# Editing a minibinder against a Bacteroidota TPM domain

The binder covers an exposed β-strand and its flanking helices on a TPM domain-containing protein from Bacteroidota. This surface offers backbone hydrogen bonds, hydrophobic patches and charged side chains.

Target sequence: MAEKLFSKADRDIIIGAIRNAEKKTSGEIQVHIENHCKGDVLDRAAEVFEKLKMHKTAQRNAVLFYLAVLDHKFAILGDAGINQVVPKDFWENIKEEMLVHFKTKAYTEGLRIGIEMSGKQLQQHFPYDHEGDINELPDEISFE

Starting binder, 83 residues: MYEYEVSEEEYKLLDKIAKFGVYFVDYENGLFLEIYKEDDGWHVYFYAYSDEDEDEDLTEEEIEKEIKRFKKALKKILKRLEK

Folding the sequences together gives this model.
């Protein structure tokens, strides 16, 4: 199980990053981790995006970080709403930062950085006060 | 790094996919696909790199395999993302 590759401390770091990134924004961030990617990685990531109902944010501003740990593949999917407002090379910069860490098996740090970078854009472009409202998506790690 | 010429059908699919931020890396094999829109149209790059050598060339067989995979996947990926 992919979950066994992440200690409780690792999972706490990732979940904490998601919670921090989702403060004061209507945007949502999800992390999906599995051992093996069935079929094409982009198709699988898009399937996960759909199954987690990430396309259902009101402003189309969800971001998925997908990782197939044992296949050494990852994908980043940003919905159309957030993609329209981020800098032109934003997703590429996140990809490059995460890759540096993933190549040395520093998965937790790579995910933390990608989440933090996405969170800054969500908080800037989709400000929203969560204190009285419902989080649209869970802030837990999705494992398969 | 190899750049291949995008067909008119692929151009239309890429224009629709570009609404989304979509990135993929296969970091074990060092093979990946990068897609950029410039002033003169869409550019599709296939390249390989290792941890220490980012100028490693792809074979023609590897390029053809990745292009076939990419073409097959484009329509499916777009259908999922446009929901």
């Amino acid at each position: 199980m992919a979950e066994k590759l992440f200690s409780k401390a690792d999972r706490d770091i990732i979940i904490g990053a998601i919670r921090n990134a989702e403060k004061k924004t209507s945007g949502e961030i999800q992390v999906h981790i599995e051992n093996h990617c069935k079929g094409d990685v982009l198709d699988r990531a898009a399937e996960v995006f759909e199954k987690l109902k990430m396309h259902k944010t009101a402003q189309r501003n969800a971001v998925l970080f997908y990782l197939a740990v044992l296949d050494h593949k990852f994908a980043i999917l940003g919905d159309a709403g957030i993609n329209q407002v981020v800098p032109k090379d934003f997703w590429e910069n996140i990809k490059e930062e995460m890759l540096v860490h993933f190549k040395t098996k520093a998965y937790t740090e790579g995910l933390r950085i990608g989440i933090e970078m996405s969170g800054k854009q969500l908080q800037q472009h989709f400000p929203y006060d969560h204190e009285g409202d419902i989080n649209e998506l869970p802030d837990e790690i999705s494992f398969e | 790094m190899y750049e291949y010429e995008v067909s008119e059908e692929e151009y239309k699919l890429l224009d629709k996919i570009a609404k989304f931020g979509v990135y993929f890396v296969d970091y074990e094999n060092g093979l990946f696909l990068e897609i950029y829109k410039e002033d003169d149209g869409w550019h599709v790059y296939f390249y390989a790199y290792s941890d220490e050598d980012e100028d490693e060339d792809l074979t023609e067989e590897e390029i053809e395999k990745e292009i076939k995979r990419f073409k097959k996947a484009l329509k499916k990926i777009l259908k999922r993302l446009e929901k």

Initially, the binder's first strand and the following loop run along target residues His72 to Gly78, while its second helix lies against target Asp40 to Glu50. Every structure and effect described here comes from computational prediction rather than measurement. Each trial edits the parent sequence, meaning the best binder so far.

## 1. Arg80→Pro

Is binding diminished in the Arg80→Pro variant?

Result: Yes, predicted binding is diminished. In the binder's second helix, Arg80 forms salt bridges with target Asp43 and Glu50. Proline removes the charge and may distort the helix, and the variant cannot be placed reliably.

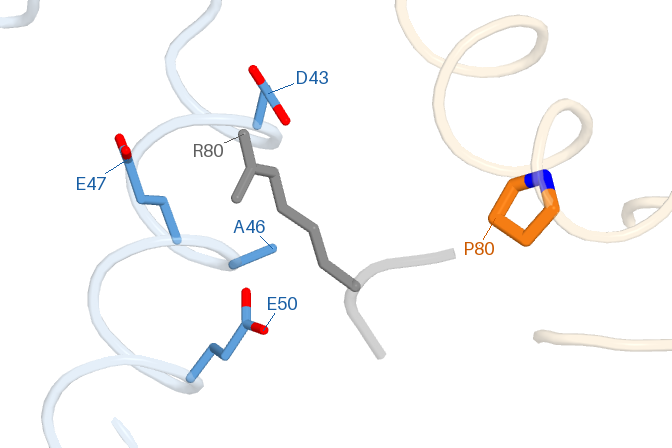
Arg80→Pro laid onto the parent's pose, with the old side chain gray, the new orange, and target Asp43, Glu47 and Glu50 blue. In every panel, a dashed line is a polar contact in that particular model; the discussion ignores those that don't recur across predictions.

## 2. Ala18→Gly

Does Ala18→Gly make the association less stable?

Result: No, the modelled association becomes more stable, and the edit is kept. Neither loop residue touches the target consistently, so contacts do not explain the gain. Glycine's backbone freedom may help.

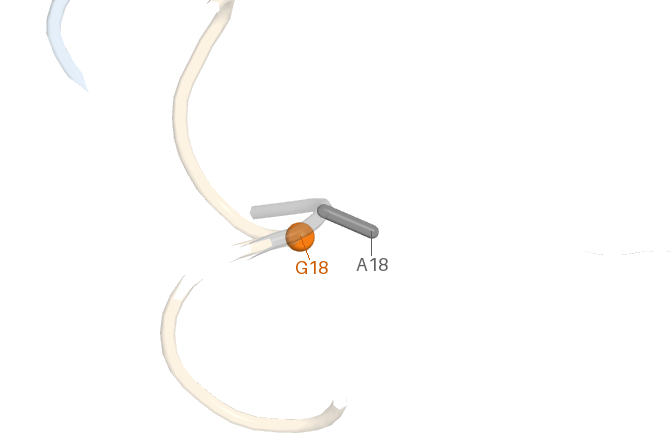
Ala18→Gly, with no target residue close enough to draw.

## 3. Val25→Asp, Asp26→Asn, Tyr27→Trp

Is the interaction likely to be reinforced by Val25→Asp, Asp26→Asn and Tyr27→Trp?

Result: Yes, reinforcement is predicted, and all three loop edits are kept. Trp27 retains tyrosine's contacts, including target Phe74, Leu99 and Phe102, and its larger ring also reaches Leu67 and Tyr107. Asp25 trades a backbone bond with target Phe74 for a salt bridge with Lys73, while Asn26 makes little contact.

The strand pairing also slips by one residue: binder Phe20 replaces Gly21 opposite target Gly78. Side chains alternate sides along a strand, so this gives them new neighbours. No single edit can be credited.

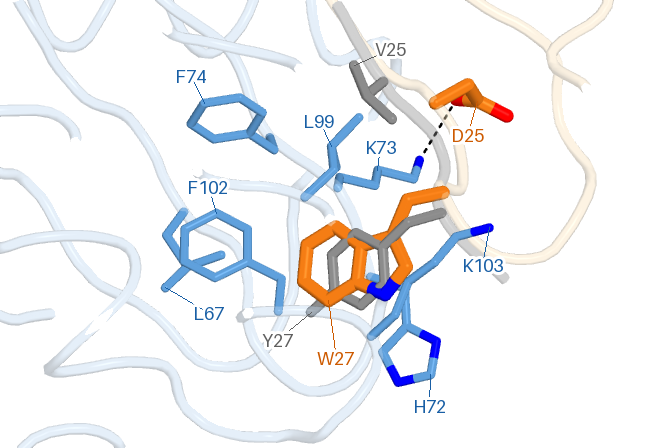
Tyr27→Trp and Val25→Asp near target Leu67, Lys73, Phe74 and Phe102.

## 4. Asn29→Asp

After Asn29→Asp, does binding go down?

Result: Yes, predicted binding falls sharply. Binder Asn29 sits in a loop without lasting target contacts, and the variant has no dependable placement. The contacts leave this loss unexplained.

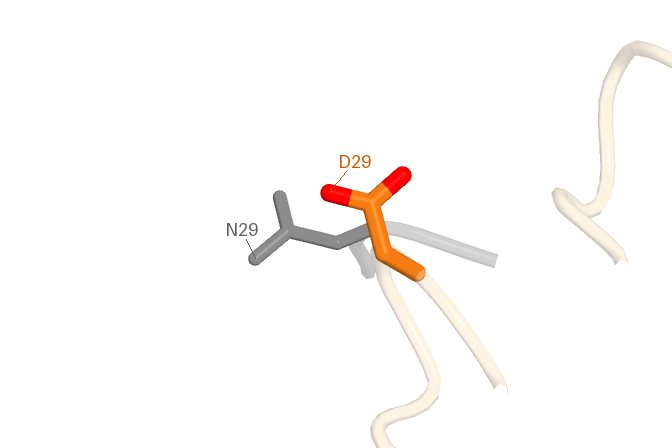
Asn29→Asp, with no target residue within drawing distance.

## 5. Gly21→Lys

How does Gly21→Lys look for binding?

Result: Poor; computed binding deteriorates. In the first strand, glycine only grazes the target. Lysine rests against target Trp91, but binder Val22 loses contact with target Lys95, suggesting that the bulk disturbs the strand.

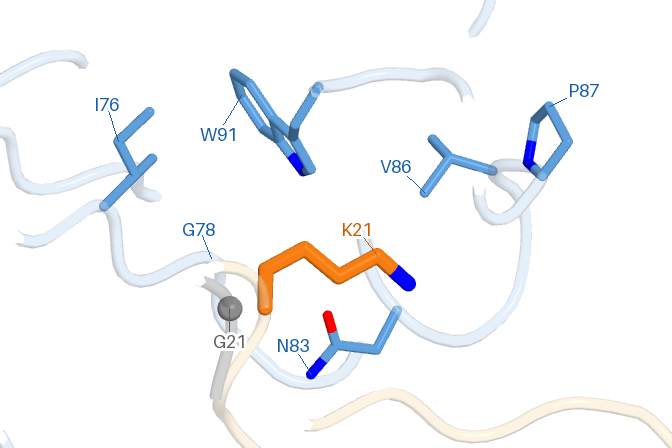
Gly21→Lys near target Ile76, Asn83 and Trp91.

## 6. Tyr23→Leu, Asp25→Gly, Arg80→Lys

Is binding diminished with Tyr23→Leu, Asp25→Gly and Arg80→Lys?

Result: Yes, predicted binding is greatly diminished. Position 23 leaves the target's hydrophobic patch of Val41, Leu42, Ala75 and Leu77. Leu23 and Gly25 pair with target Ile76 and Phe74, apparently restoring the starting strand alignment. Salt bridges to target Lys73 and Glu50 also disappear.

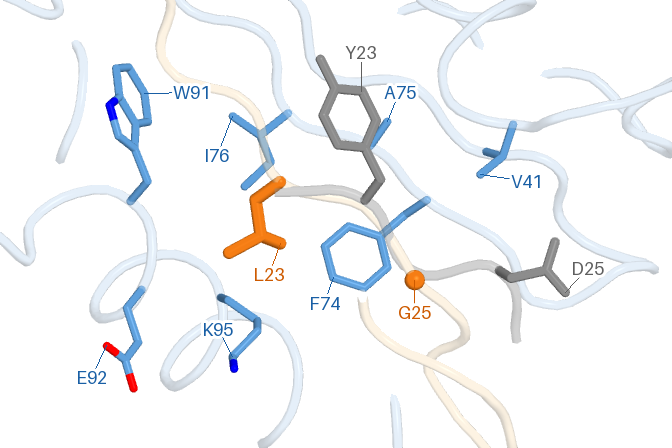
Tyr23→Leu and Asp25→Gly near target Phe74, Ile76 and Lys95.

## 7. Phe20→Arg, Tyr36→Arg

Do Phe20→Arg and Tyr36→Arg make the association less stable?

Result: Yes, it is modelled as less stable. Position 20 loses its backbone bond to target Gly78 and its contact with Leu42. In the second strand, position 36 exchanges packing against target Trp91 for a salt bridge with Glu92, which seems insufficient compensation.

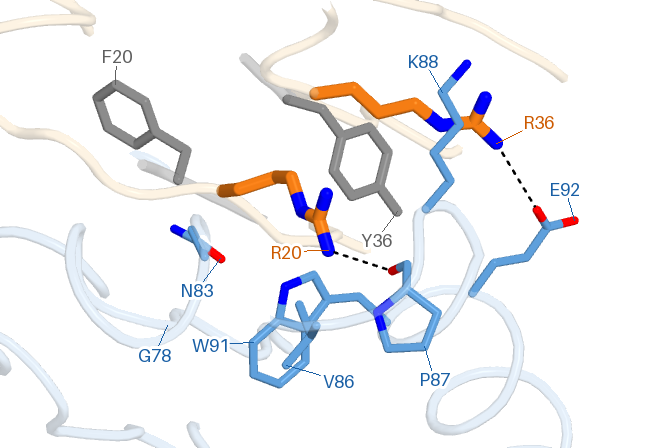
Phe20→Arg and Tyr36→Arg near target Gly78, Trp91 and Glu92.

## 8. Lys19→Leu, Phe24→Asn

Are Lys19→Leu and Phe24→Asn likely to reinforce the interaction?

Result: Yes, it is predicted to strengthen, and both edits join the parent sequence. Loop position 19 moves from target Asp79 to Ala46 and Leu77, nonpolar partners that suit leucine. Asn24 keeps the backbone bond to target Phe74 but releases Lys95 and Leu99, and binder Phe32 now touches that leucine. Either edit could be responsible.

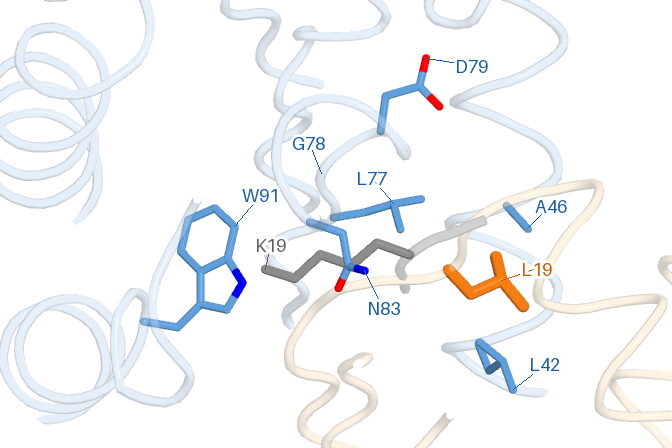
Lys19→Leu near target Ala46, Leu77 and Asp79.

## 9. Gly21→Ala

After Gly21→Ala, does binding go down?

Result: Yes, computed binding drops. Alanine meets target Leu77, but binder Trp27, Leu33 and Ala73 lose contacts elsewhere. Even a methyl group may shift how the binder sits.

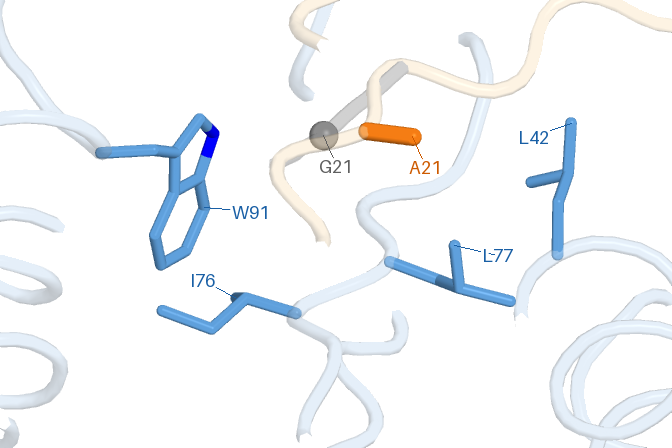
Gly21→Ala near target Ile76, Leu77 and Trp91.

## 10. Phe20→Thr, Asn24→Trp, Arg80→Lys

How do Phe20→Thr, Asn24→Trp and Arg80→Lys look for binding?

Result: Very poor; predicted binding deteriorates greatly. In the parent sequence, Phe20 now nestles among target Ile82, Asn83, Val86 and Trp91. Threonine hydrogen-bonds to that tryptophan but loses much of the packing. Trp24 adds no partners, and Lys80 lacks the bridge to target Glu50, so several losses may combine.

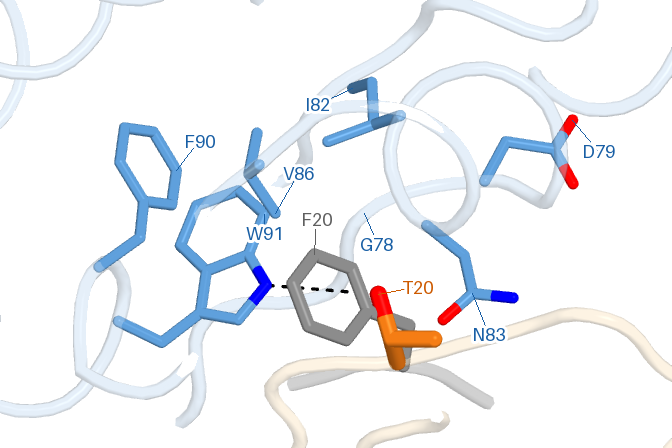
Phe20→Thr near target Ile82, Val86 and Trp91.

## 11. Trp27→Gln, Tyr47→Gln

Is binding diminished with Trp27→Gln and Tyr47→Gln?

Result: Yes, the predicted loss is large. Trp27 fills the target pocket around Phe74, Phe102 and Tyr107, whereas polar glutamine merely brushes Lys73. In the third strand, position 47 loses its hydrogen bond to target Lys95. Emptying the pocket plausibly matters, though that edit is not isolated.

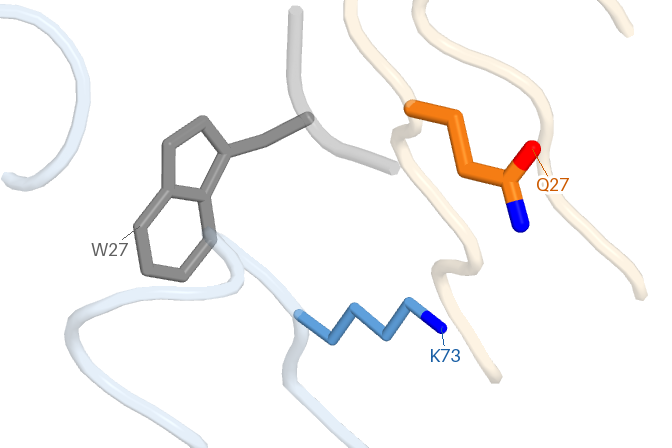
Trp27→Gln near target Lys73, with the old binder laid onto the new pose.

## 12. Gly21→Leu, Trp42→Asn, Glu54→Lys

Do Gly21→Leu, Trp42→Asn and Glu54→Lys make the association less stable?

Result: Yes, far less stable in the prediction. Leu21 reaches target Leu42 and Leu77, while binder Leu33 loses target Leu42, possibly through crowding. Binder positions 42 and 54 have no lasting target contact before or after, although removing the third strand's tryptophan could weaken the fold.

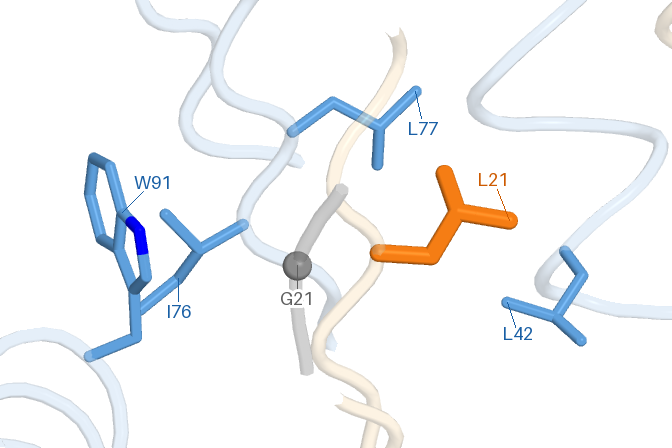
Gly21→Leu near target Leu42 and Leu77.

## 13. Phe20→Thr, Ile77→Arg

Is the interaction likely to be reinforced by Phe20→Thr and Ile77→Arg?

Result: No, it is expected to weaken. Threonine again sheds packing against target Ile82 and Val86. In the binder's second helix, Arg77 gains a salt bridge with target Glu50 but leaves Leu42 and Asp43. The new charge pair apparently cannot replace the lost packing.

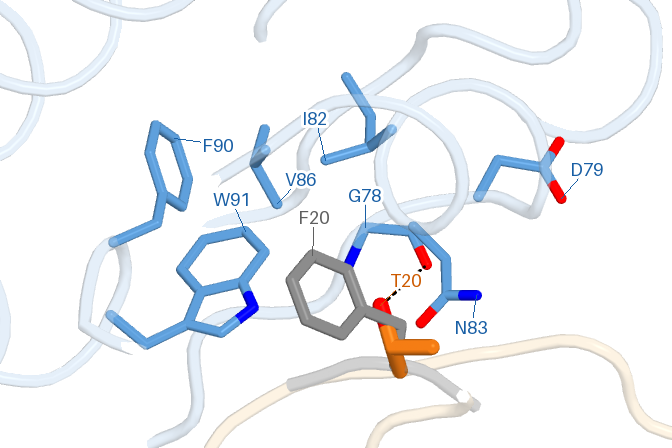
Phe20→Thr beside target Gly78, Asn83 and Trp91.

## 14. Phe32→Trp, Arg80→Asn

After Phe32→Trp and Arg80→Asn, does binding go down?

Result: Yes, modelled binding declines. In the second strand, Trp32 touches target Phe74, Lys95 and Leu99 just as phenylalanine does. Short, neutral Asn80 loses the bridges to target Asp43 and Glu50, which seems the likelier cause.

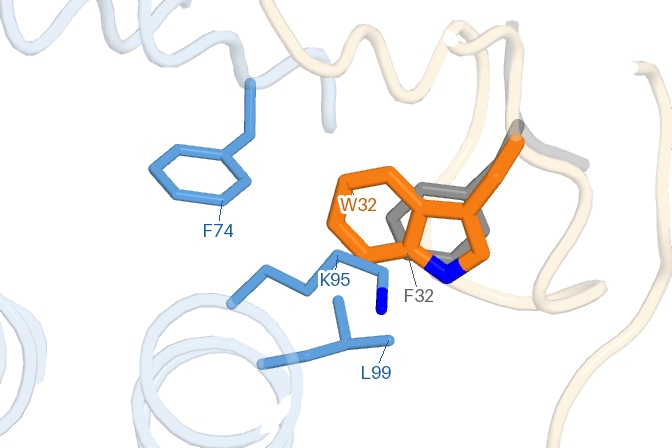
Phe32→Trp near target Phe74, Lys95 and Leu99.

## 15. Tyr23→Trp, Asp53→Ile

How do Tyr23→Trp and Asp53→Ile look for binding?

Result: Promising; predicted binding improves, and both edits are kept. Like tyrosine, Trp23 lies against target Val41, Leu42, Ala75 and Leu77, perhaps covering them more fully. Loop position 53 has no consistent target partner either way, and the contacts do not settle which edit helps.

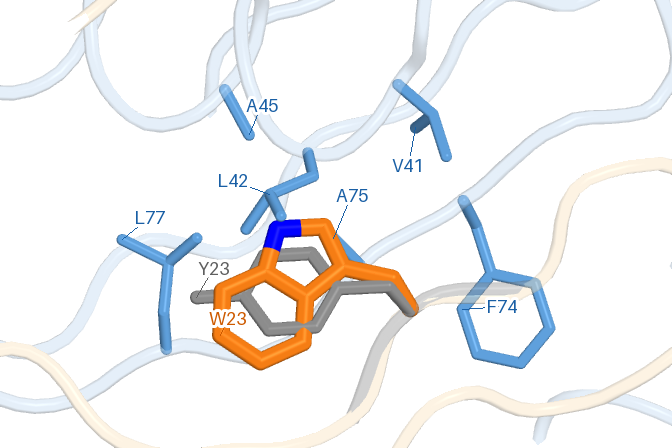
Tyr23→Trp near target Val41, Leu42, Ala75 and Leu77.

## 16. Gly21→Leu, Trp23→Arg

Is binding diminished with Gly21→Leu and Trp23→Arg?

Result: Yes, computed binding is diminished. Arg23 brings charge to a hydrophobic patch and gives up target Leu42 and Leu77, which binder Leu21 now touches. Binder Gly18 also loses its backbone bond with target Ala80.

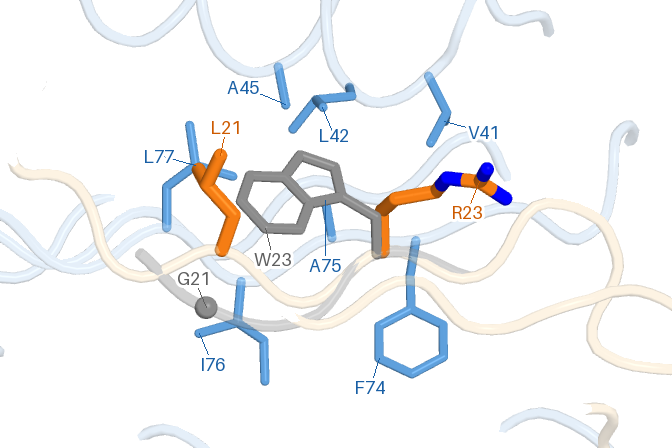
Trp23→Arg and Gly21→Leu near target Val41, Leu42 and Leu77.

## 17. Phe20→Asn, Trp27→Tyr, Lys37→Glu

Do Phe20→Asn, Trp27→Tyr and Lys37→Glu make the association less stable?

Result: Yes, predicted stability falls. Asn20 gains hydrogen bonds but loses target Ile82 and Val86. Tyr27 hydrogen-bonds to target Tyr107 but no longer reaches Leu67, Val69 or Lys103. Position 37 keeps its backbone bond to target Asn83. Added polar bonds seem a poor exchange for nonpolar coverage.

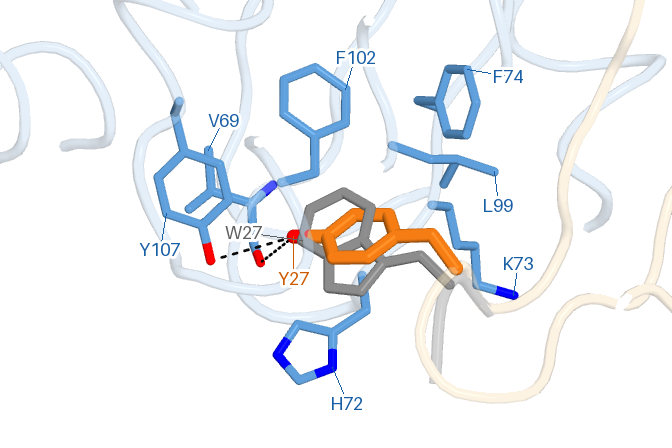
Trp27→Tyr near target Val69, Phe102 and Tyr107.

## 18. Trp23→Val, Tyr49→Ile

Are Trp23→Val and Tyr49→Ile likely to reinforce the interaction?

Result: No, it is predicted to stay about the same, and the parent sequence stands. Val23 keeps target Val41, Leu42 and Ala75 but loses Leu77. In a loop, Ile49 retains target Leu99 and adds Glu96. Either a small hydrophobic residue suffices at position 23, or the edits offset each other.

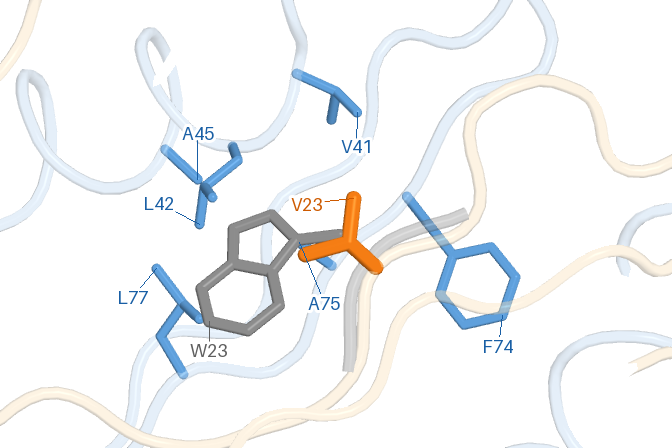
Trp23→Val near target Val41, Leu42 and Ala75.

## What this target wants

The best design comes from trial 15 and is predicted to bind far better than the start. It carries Ala18→Gly, Lys19→Leu, Tyr23→Trp, Phe24→Asn, Val25→Asp, Asp26→Asn, Tyr27→Trp and Asp53→Ile.

Final sequence: MYEYEVSEEEYKLLDKIGLFGVWNDNWENGLFLEIYKEDDGWHVYFYAYSDEIEDEDLTEEEIEKEIKRFKKALKKILKRLEK

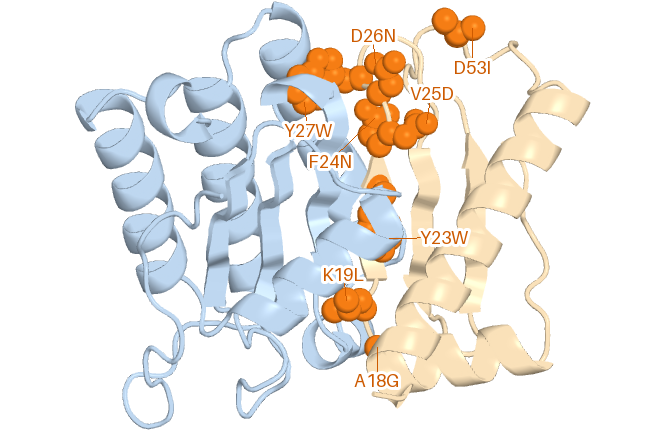
The final complex, with the target pale blue, the binder pale orange and changed side chains as orange spheres.

The predictions favor a binder that extends the target's sheet, with binder positions 18, 20, 22, 24 and 27 making backbone bonds to target Ala80, Gly78, Ile76, Phe74 and His72, respectively. Single edits support glycine at binder positions 18 and 21.

Evidence for the anchoring side chains comes mostly from combined edits. It favors phenylalanine at 20 against target Val86 and Trp91, tryptophan at 27 in the pocket around target Phe102, and hydrophobic residues at 19 and 23 beside target Ala46 and Leu42. On the binder's helix, arginine at 80 suits the target's acidic Asp43 and Glu50.

The predictions argue against adding a side chain at 21, placing aspartate at 29 or proline at 80, and exchanging the aromatic anchors for polar residues, even when new hydrogen bonds appear.